Researcher: A leucine sits between a glutamate and a lysine on one strand of our target, an intercellular adhesion molecule N-terminal domain-containing protein from Chiloscyllium punctatum.

Target: MDSRLTSLAECIWLFKLLFIVTATVTGLEVSIDVNPTAVEFGGSIEMNCSTTCPKPTINMEHKAGVNFIRTKGSTWYKDYFPSVQQWDLTPACSVMCISELKEKTANVTVYSK

Starting nanobody: QVQLQESGGGLVQAGGSLRLSCAASGTISNIRHMGWYRQAPGKERELVASISIGGYPLYADSVKGRFTISRDNAKNTVYLQMNSLKPEDTAVYYCAVWKKRSPNSDDFDTYWGQGTQVTVSS

Modelled complex:
């Protein structure tokens, strides 16, 4: 390789190759974030699930309450629960991408006074 | 490792009902999700419904309100009750199960049934 030709184009090309390899190795990714991670019973919580799948089917499995406000984009769901109604809360997000399934869970501590 | 046996397909007139069943056997530990896909001629296979081990169902928009998925965890069997059938529902229906690769994995292996034909005449 000619050292005079370590141009930006060659660096970009090598960088793109590394990015492509890492992306194909990781495959389908699912992430679930909750805020707060410790919440008082009856308090509010927000859950955000996102994925690398371009056309996902997203299912948020939660028992925080029946009343929530969902906002969504093409690759994410965000659920806001104004009043947590369960003591044993293990939120989970499952994403079906074509026929591949991946599931992530979050830890939430629900406490009293 | 997992064997799936489907039943309940057939020919039915529009507005009618069918109930599909799929029983899983073999190495059935760690099956977390079960479901149904369908494929019409010349179309891509699409998800119809799935259900988690906790009983949380998911439906394609095209079947919501008409189809009901359920499972019997003791029998490792998933059911699809199909009501108000339309000619557009004509397809081969495939049972699918998702088994965790290990007890602590976030990843699943997918197992498929052989498919059962559902034909809805007008």
């Amino acid at each position: 390789m000619d050292s005079r030709l370590t141009s930006l184009a060659e660096c970009i090309w090598l960088f793109k190759l590394l990015f492509i390899v890492t992306a194909t190795v990781t495959g389908l990714e699912v992430s679930i974030d909750v805020n707060p991670t410790a919440v008082e019973f009856g308090g509010s919580i927000e859950m955000n699930c996102s994925t690398t799948c371009p056309k996902p089917t997203i299912n948020m499995e939660h028992k925080a309450g029946v009343n929530f406000i969902r906002t969504k984009g093409s690759t994410w769901y965000k659920d806001y629960f104004p009043s947590v109604q369960q003591w044993d809360l293990t939120p989970a997000c499952s994403v079906m991408c074509i026929s591949e399934l991946k599931e992530k869970t979050a830890n939430v501590t629900v406490y009293s006074k | 490792q997992v064997q799936l046996q489907e039943s309940g397909g057939g020919l039915v007139q529009a507005g009618g009902s069918l109930r599909l069943s799929c029983a899983a056997s073999g190495t059935i530990s760690n099956i977390r999700h079960m479901g149904w896909y369908r494929q019409a001629p010349g179309k891509e296979r699409e998800l119809v419904a799935s259900i988690s081990i906790g009983g949380y169902p998911l439906y394609a928009d095209s079947v919501k309100g008409r189809f009901t998925i359920s499972r019997d965890n003791a029998k490792n069997t998933v059911y699809l009750q199909m009501n108000s059938l339309k000619p557009e529902d004509t397809a081969v229906y495939y049972c699918a199960v998702w088994k965790k690769r290990s007890p602590n994995s976030d990843d699943f292996d997918t197992y498929w049934g052989q498919g059962t034909q559902v034909t809805v005449s007008s």

Modeller: That is target L101, against which nanobody H33, W98 and F108 rest. Numbering is sequential along each chain. Every structure and effect here is computed, not measured.

Researcher: Take S50G+Y56P in CDR2. S50 grazes target M96, and Y56 lies against target E61. The predicted consequence?

Modeller: Decline. The mutant has no reliable pose. Losing the aromatic ring or altering backbone flexibility could be responsible.

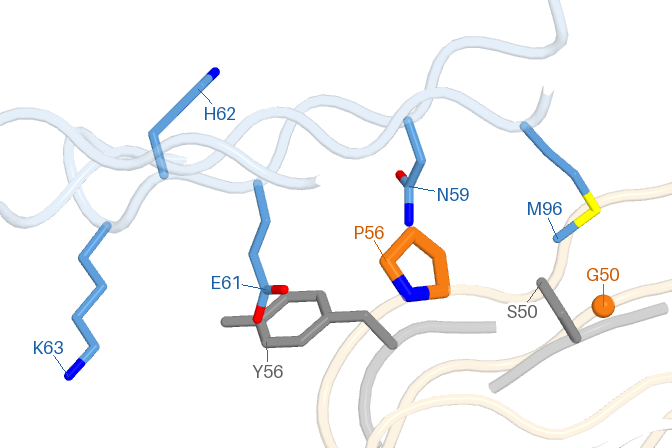
Y56P and S50G near target E61 and M96, with old side chains gray, new ones orange and target residues blue. The close-ups each come from a single predicted structure, whose polar contacts are dashed; the text goes by what most predictions agree on, which may be fewer bonds.

Researcher: S50F+Y56K+W98M also changes CDR3's W98, which contacts target M96 and L101 and hydrogen-bonds to the target's S99 backbone. What is the expected effect?

Modeller: It should diminish binding. Again the pose is uncertain. Methionine lacks tryptophan's broad ring and hydrogen-bond donor, but shares suspicion with the other mutations.

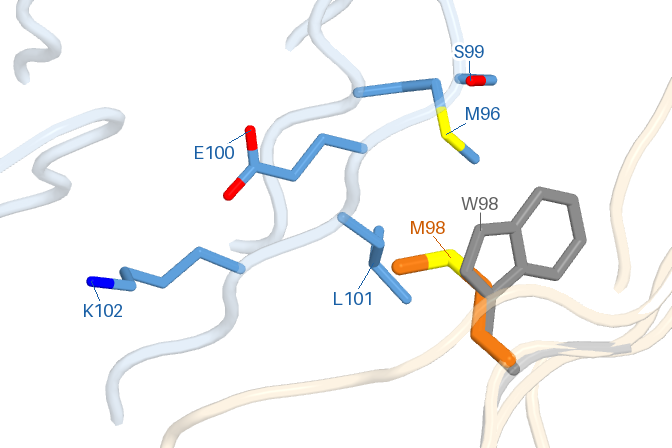
W98M, laid onto the earlier pose, near target M96, S99 and L101.

Researcher: In S52H+W98F+D106H, S52 starts out hydrogen-bonded to target E61, and D106 salt-bridged to target K104. Is binding favoured?

Modeller: It is predicted to be disfavoured. No dependable pose emerges, though three polar contacts are plausibly at risk.

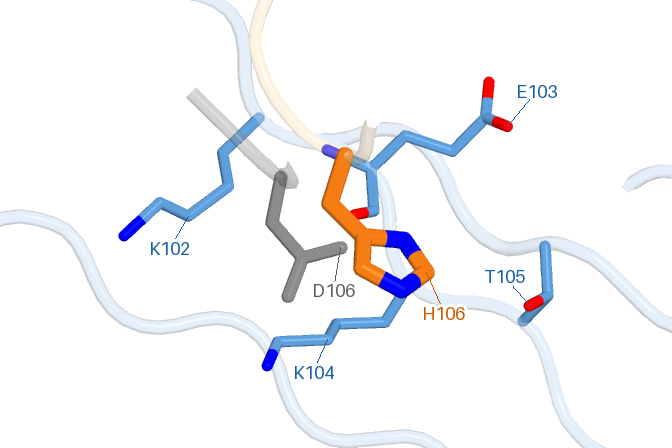
D106H beside target K102 and K104.

Researcher: L58F+F108W? L58 rests on target T57 and N59, F108 on target L101, K102 and E103. Tighter, looser or the same?

Modeller: Looser, by prediction. Both side chains grow and may crowd the strands, but the placement is too uncertain to tell.

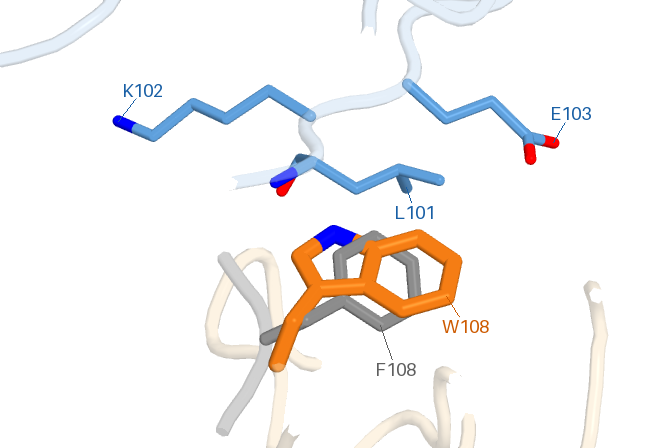
F108W beside target L101, K102 and E103.

Researcher: P57A+D107S? P57 has no stable contact, while D107 pairs with target K102. Any predicted consequence?

Modeller: Essentially none, so we keep the starting design. S107 only brushes target L101 and K102, suggesting that the salt bridge contributes little here.

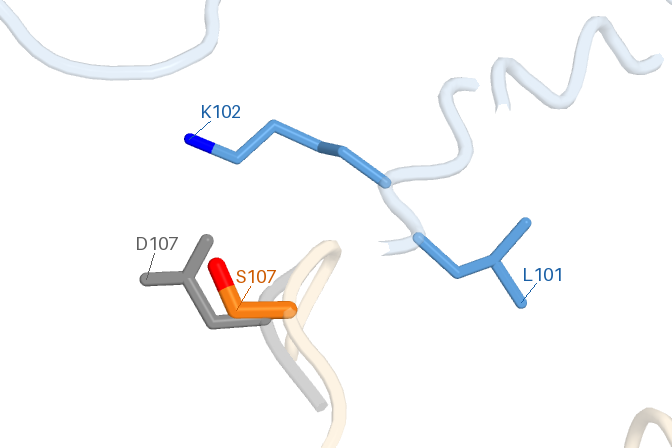
D107S near target L101 and K102.

Researcher: G54L+Y56Q+L58M? G54 makes no lasting contact, Y56 meets target E61, and L58 target T57 and N59. What should we expect?

Modeller: Enhanced binding is expected, and this becomes the working design. L54 and Q56 both lie against E61, while M58 additionally reaches target S94, M96 and L101. Flexible methionine may suit that mixed surface, though it isn't tested alone.

The pose shifts too. Nanobody H33 bonds to target S94, framework L47 meets M96, and framework Y37 moves its hydrogen bond from the target's I98 backbone to that of S99. W98 loses its M96 contact and S99 bond.

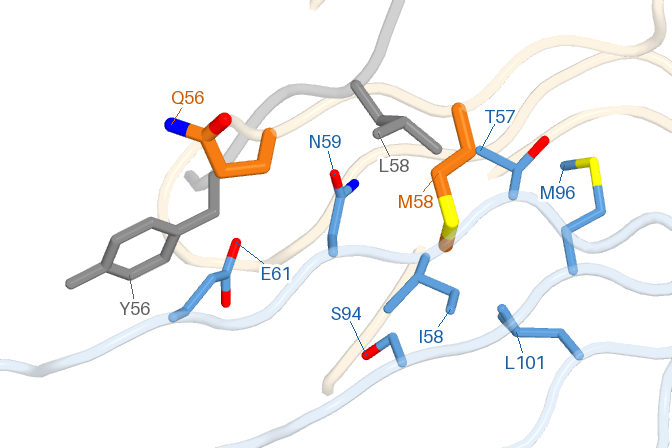
L58M and Y56Q with target T57, N59, E61, S94, M96 and L101.

Researcher: Does Q56R+P57N favour binding? Q56 touches target E61, and P57's backbone now bonds to target N59.

Modeller: The model strongly disfavours it. R56 forms a salt bridge with E61, but N57 loses contact, and the shifted pose drops the H33 bond to S94 and the Y37 bond to S99. One new charge pair apparently cannot compensate.

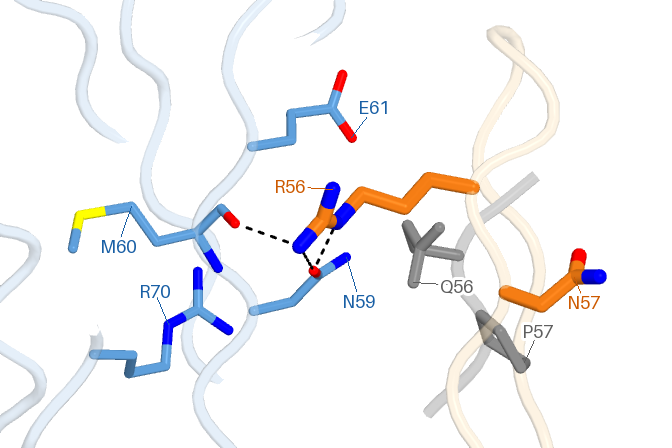
Q56R and P57N near target N59 and E61.

Researcher: Your verdict on S50Y+S52N? S50 skims target M96 and L101, and S52 bonds to target E61.

Modeller: Predicted looser. Y50 contacts target T57, N59, M96 and L101, with hydrogen bonds to S94 and the T57 backbone, while N52 bonds to N59. Yet those same H33 and Y37 bonds vanish. The added bulk may push the nanobody out of a better fit.

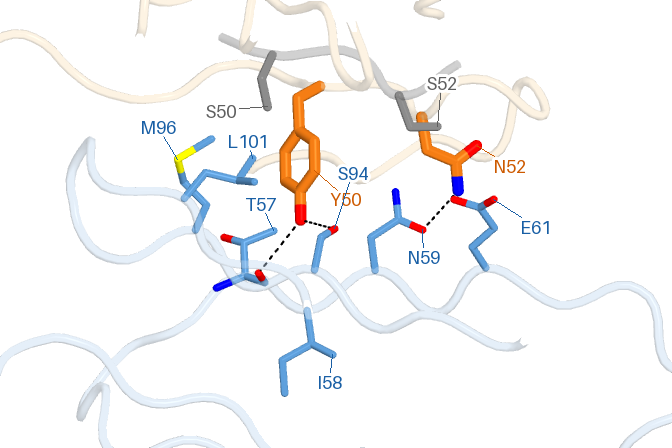
S50Y and S52N among target T57, N59, E61, S94 and M96.

Researcher: R32K+D106G? CDR1's R32 salt-bridges target E103, and D106 target K104. A verdict on the prediction?

Modeller: Decline. K32 keeps the charge but not the contact, and G106 makes only a backbone bond with E103. The pose moves, and H33 releases both S94 and E103. Arginine's reach or aspartate's charge may matter.

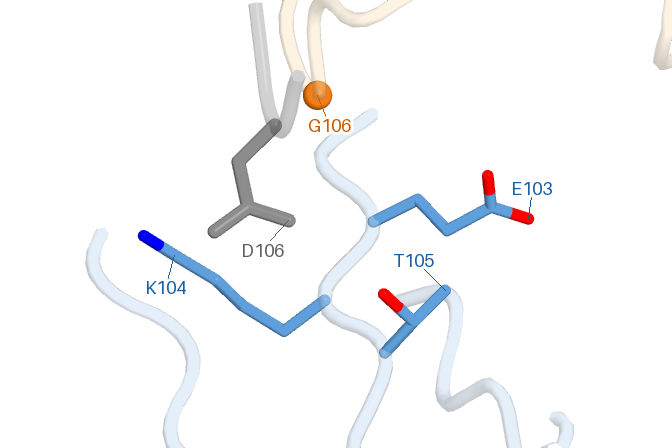
D106G beside target E103, K104 and T105.

Researcher: What is expected of H33S+Q56M+P57V? H33 bonds to target S94 and E103 and touches L101; Q56 meets E61, and P57 bonds to N59.

Modeller: Greatly diminished binding is expected. V57 keeps the backbone bond and M56 contacts N59 and E61, but S33 scarcely reaches L101, and S52 loses E61 as the pose shifts. Serine is probably too short to bridge two strands as histidine does.

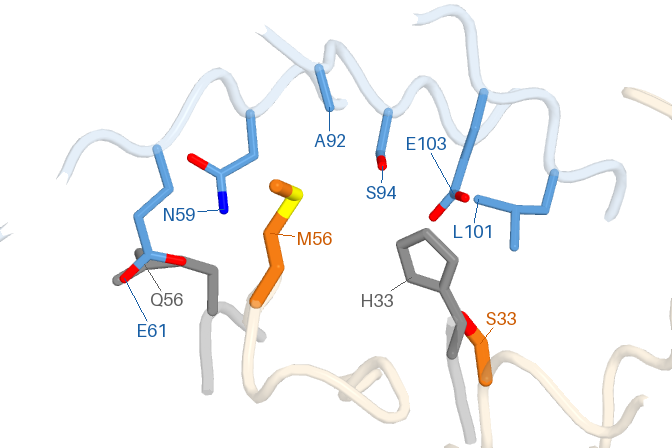
Q56M and H33S with target N59, E61, S94, L101 and E103.

Researcher: And R32K+P57R+M58Q? R32 holds target E103, P57 bonds to N59, and M58 spans T57, N59, S94, M96 and L101. Favourable?

Modeller: Unfavourable, in the prediction. K32 and R57 make no stable contacts, Q58 retains only target T57, and H33's bonds go with another shift. Polar glutamine may be a poor partner for M96 and L101.

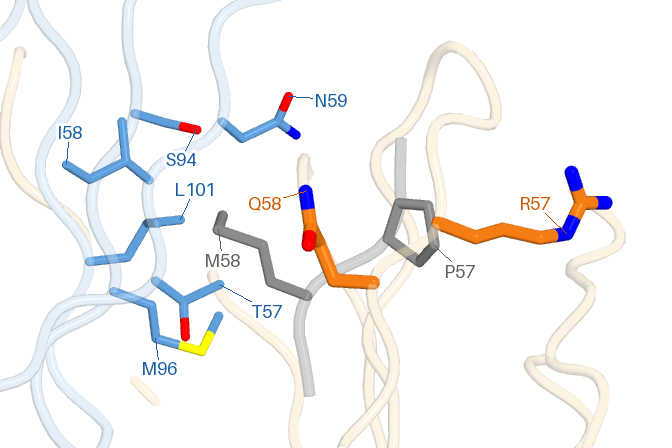
M58Q and P57R near target T57, N59, M96 and L101.

Researcher: R101Y+N104Y changes two CDR3 residues, neither in steady contact with the target. Tighter, looser or the same?

Modeller: Predicted tighter, so both enter the working design. Nanobody Y104 rests against target N107, while Y101 stays out of contact. The ring may add useful surface at the site's edge, but the contacts explain little.

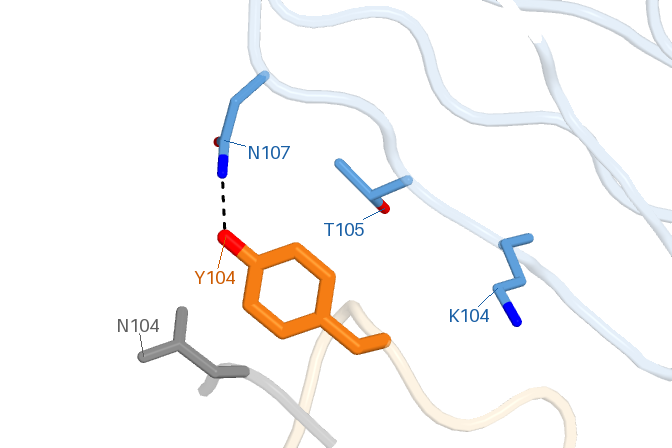
N104Y near target K104, T105 and N107, with the old binder laid onto the new pose.

Researcher: R32A+L54V+F108Y? R32 pairs with target E103, L54 touches E61, and F108 covers L101 through E103. The modelled consequence?

Modeller: A steep decline, with no trustworthy pose. Alanine cannot form the salt bridge, but the shorter valine or added hydroxyl could also contribute.

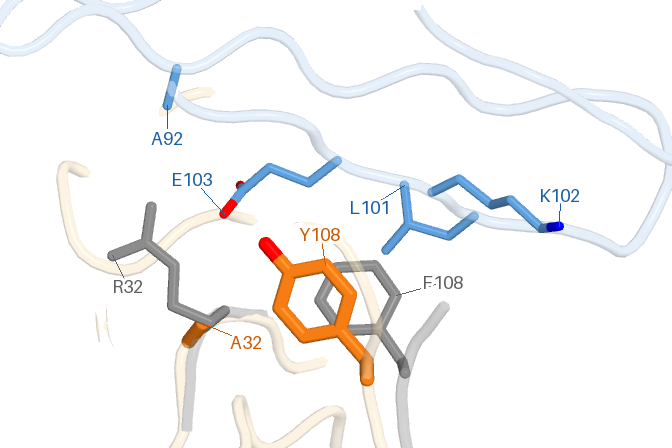
F108Y and R32A, laid onto the earlier pose, near target L101, K102 and E103.

Researcher: R32Q+D107Y replaces the salt-bridge partners of target E103 and K102. The expected effect?

Modeller: Binding should weaken. Neither new residue holds a contact, though L47 gains a backbone bond to target I98. Since losing D107's charge seemed tolerable earlier, R32 is the likelier cause, but the tyrosine may also hurt.

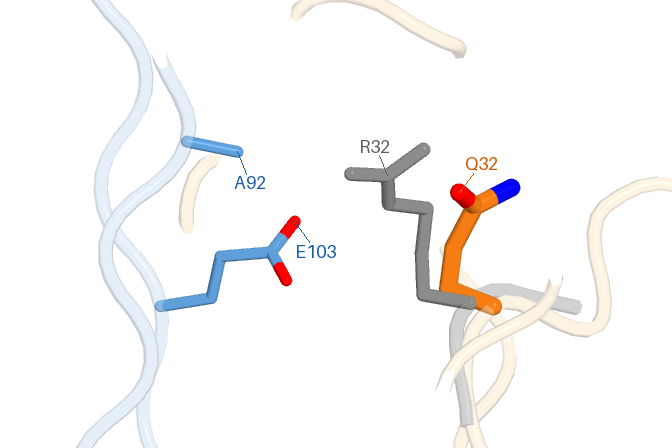
R32Q near target A92 and E103.

Researcher: Does S52I+S105Q help? S52 bonds to target E61, and nanobody S105 just grazes target E103.

Modeller: It is predicted to disfavour binding heavily, and the pose is unresolved. Isoleucine would put a bulky, nonpolar group where a hydroxyl meets a carboxylate, although S105Q cannot be excluded.

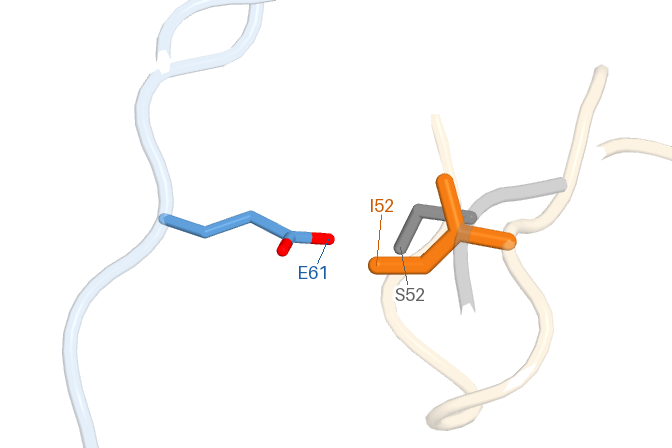
S52I beside target E61.

Researcher: Your verdict on K100R+F108M? Nanobody K100 bonds to the backbone of target E103, and F108 covers target L101 through E103.

Modeller: Tighter in the model, and both are kept. R100 salt-bridges E103, while M108 touches only K102. D106 gains hydrogen bonds to target T105, and Q56 reaches N59. The slimmer methionine may make room for arginine, though neither is tested alone.

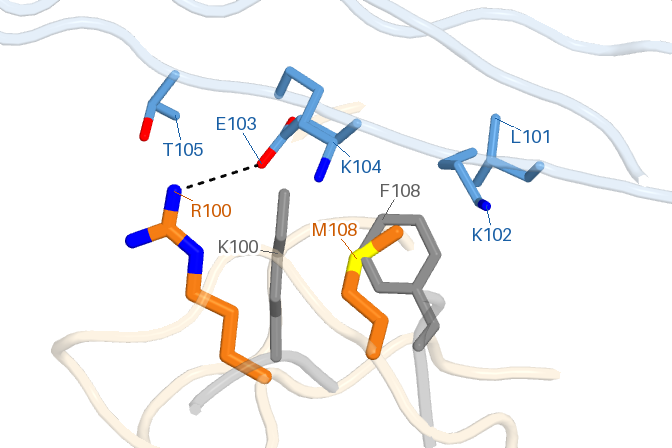
F108M and K100R with target L101, K102, E103 and T105.

Researcher: Which design is best overall?

Modeller: This one, carrying G54L+Y56Q+L58M+K100R+R101Y+N104Y+F108M. It has a confidently modelled interface and is predicted to bind far better than the start.

Final nanobody: QVQLQESGGGLVQAGGSLRLSCAASGTISNIRHMGWYRQAPGKERELVASISILGQPMYADSVKGRFTISRDNAKNTVYLQMNSLKPEDTAVYYCAVWKRYSPYSDDMDTYWGQGTQVTVSS

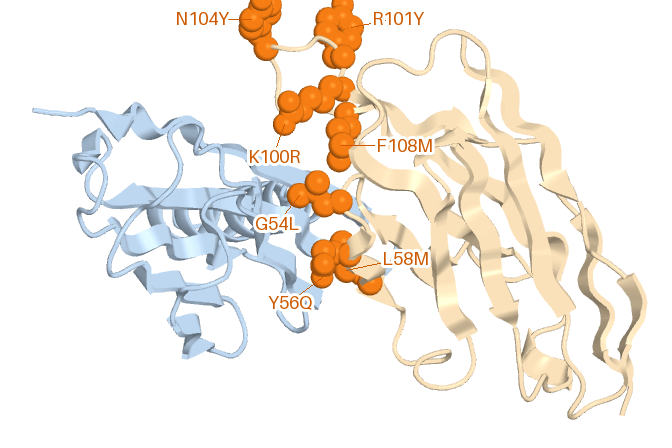
The final complex, with the target pale blue, the binder pale orange and the changed side chains as orange spheres.

Researcher: So what does this target want?

Modeller: The predictions favour surrounding target E103 with arginines at nanobody positions 32 and 100, plus histidine at 33, which also reaches target S94 and L101. Target E61 suits a small hydrogen-bond donor at 52, flanked by L54 and Q56. The hydrophobic patch takes flexible M58 and L47 against target M96, and W98 against L101. Nanobody Y37 and R45 hold target S99, D106 bonds to T105, and M108 rests on K102.

They argue against replacing R32, even with lysine, shrinking H33, or enlarging S50 and S52, although all these mutations come bundled with others. Above all, they discourage new contacts that shift the nanobody away from target S94 and the S99 backbone.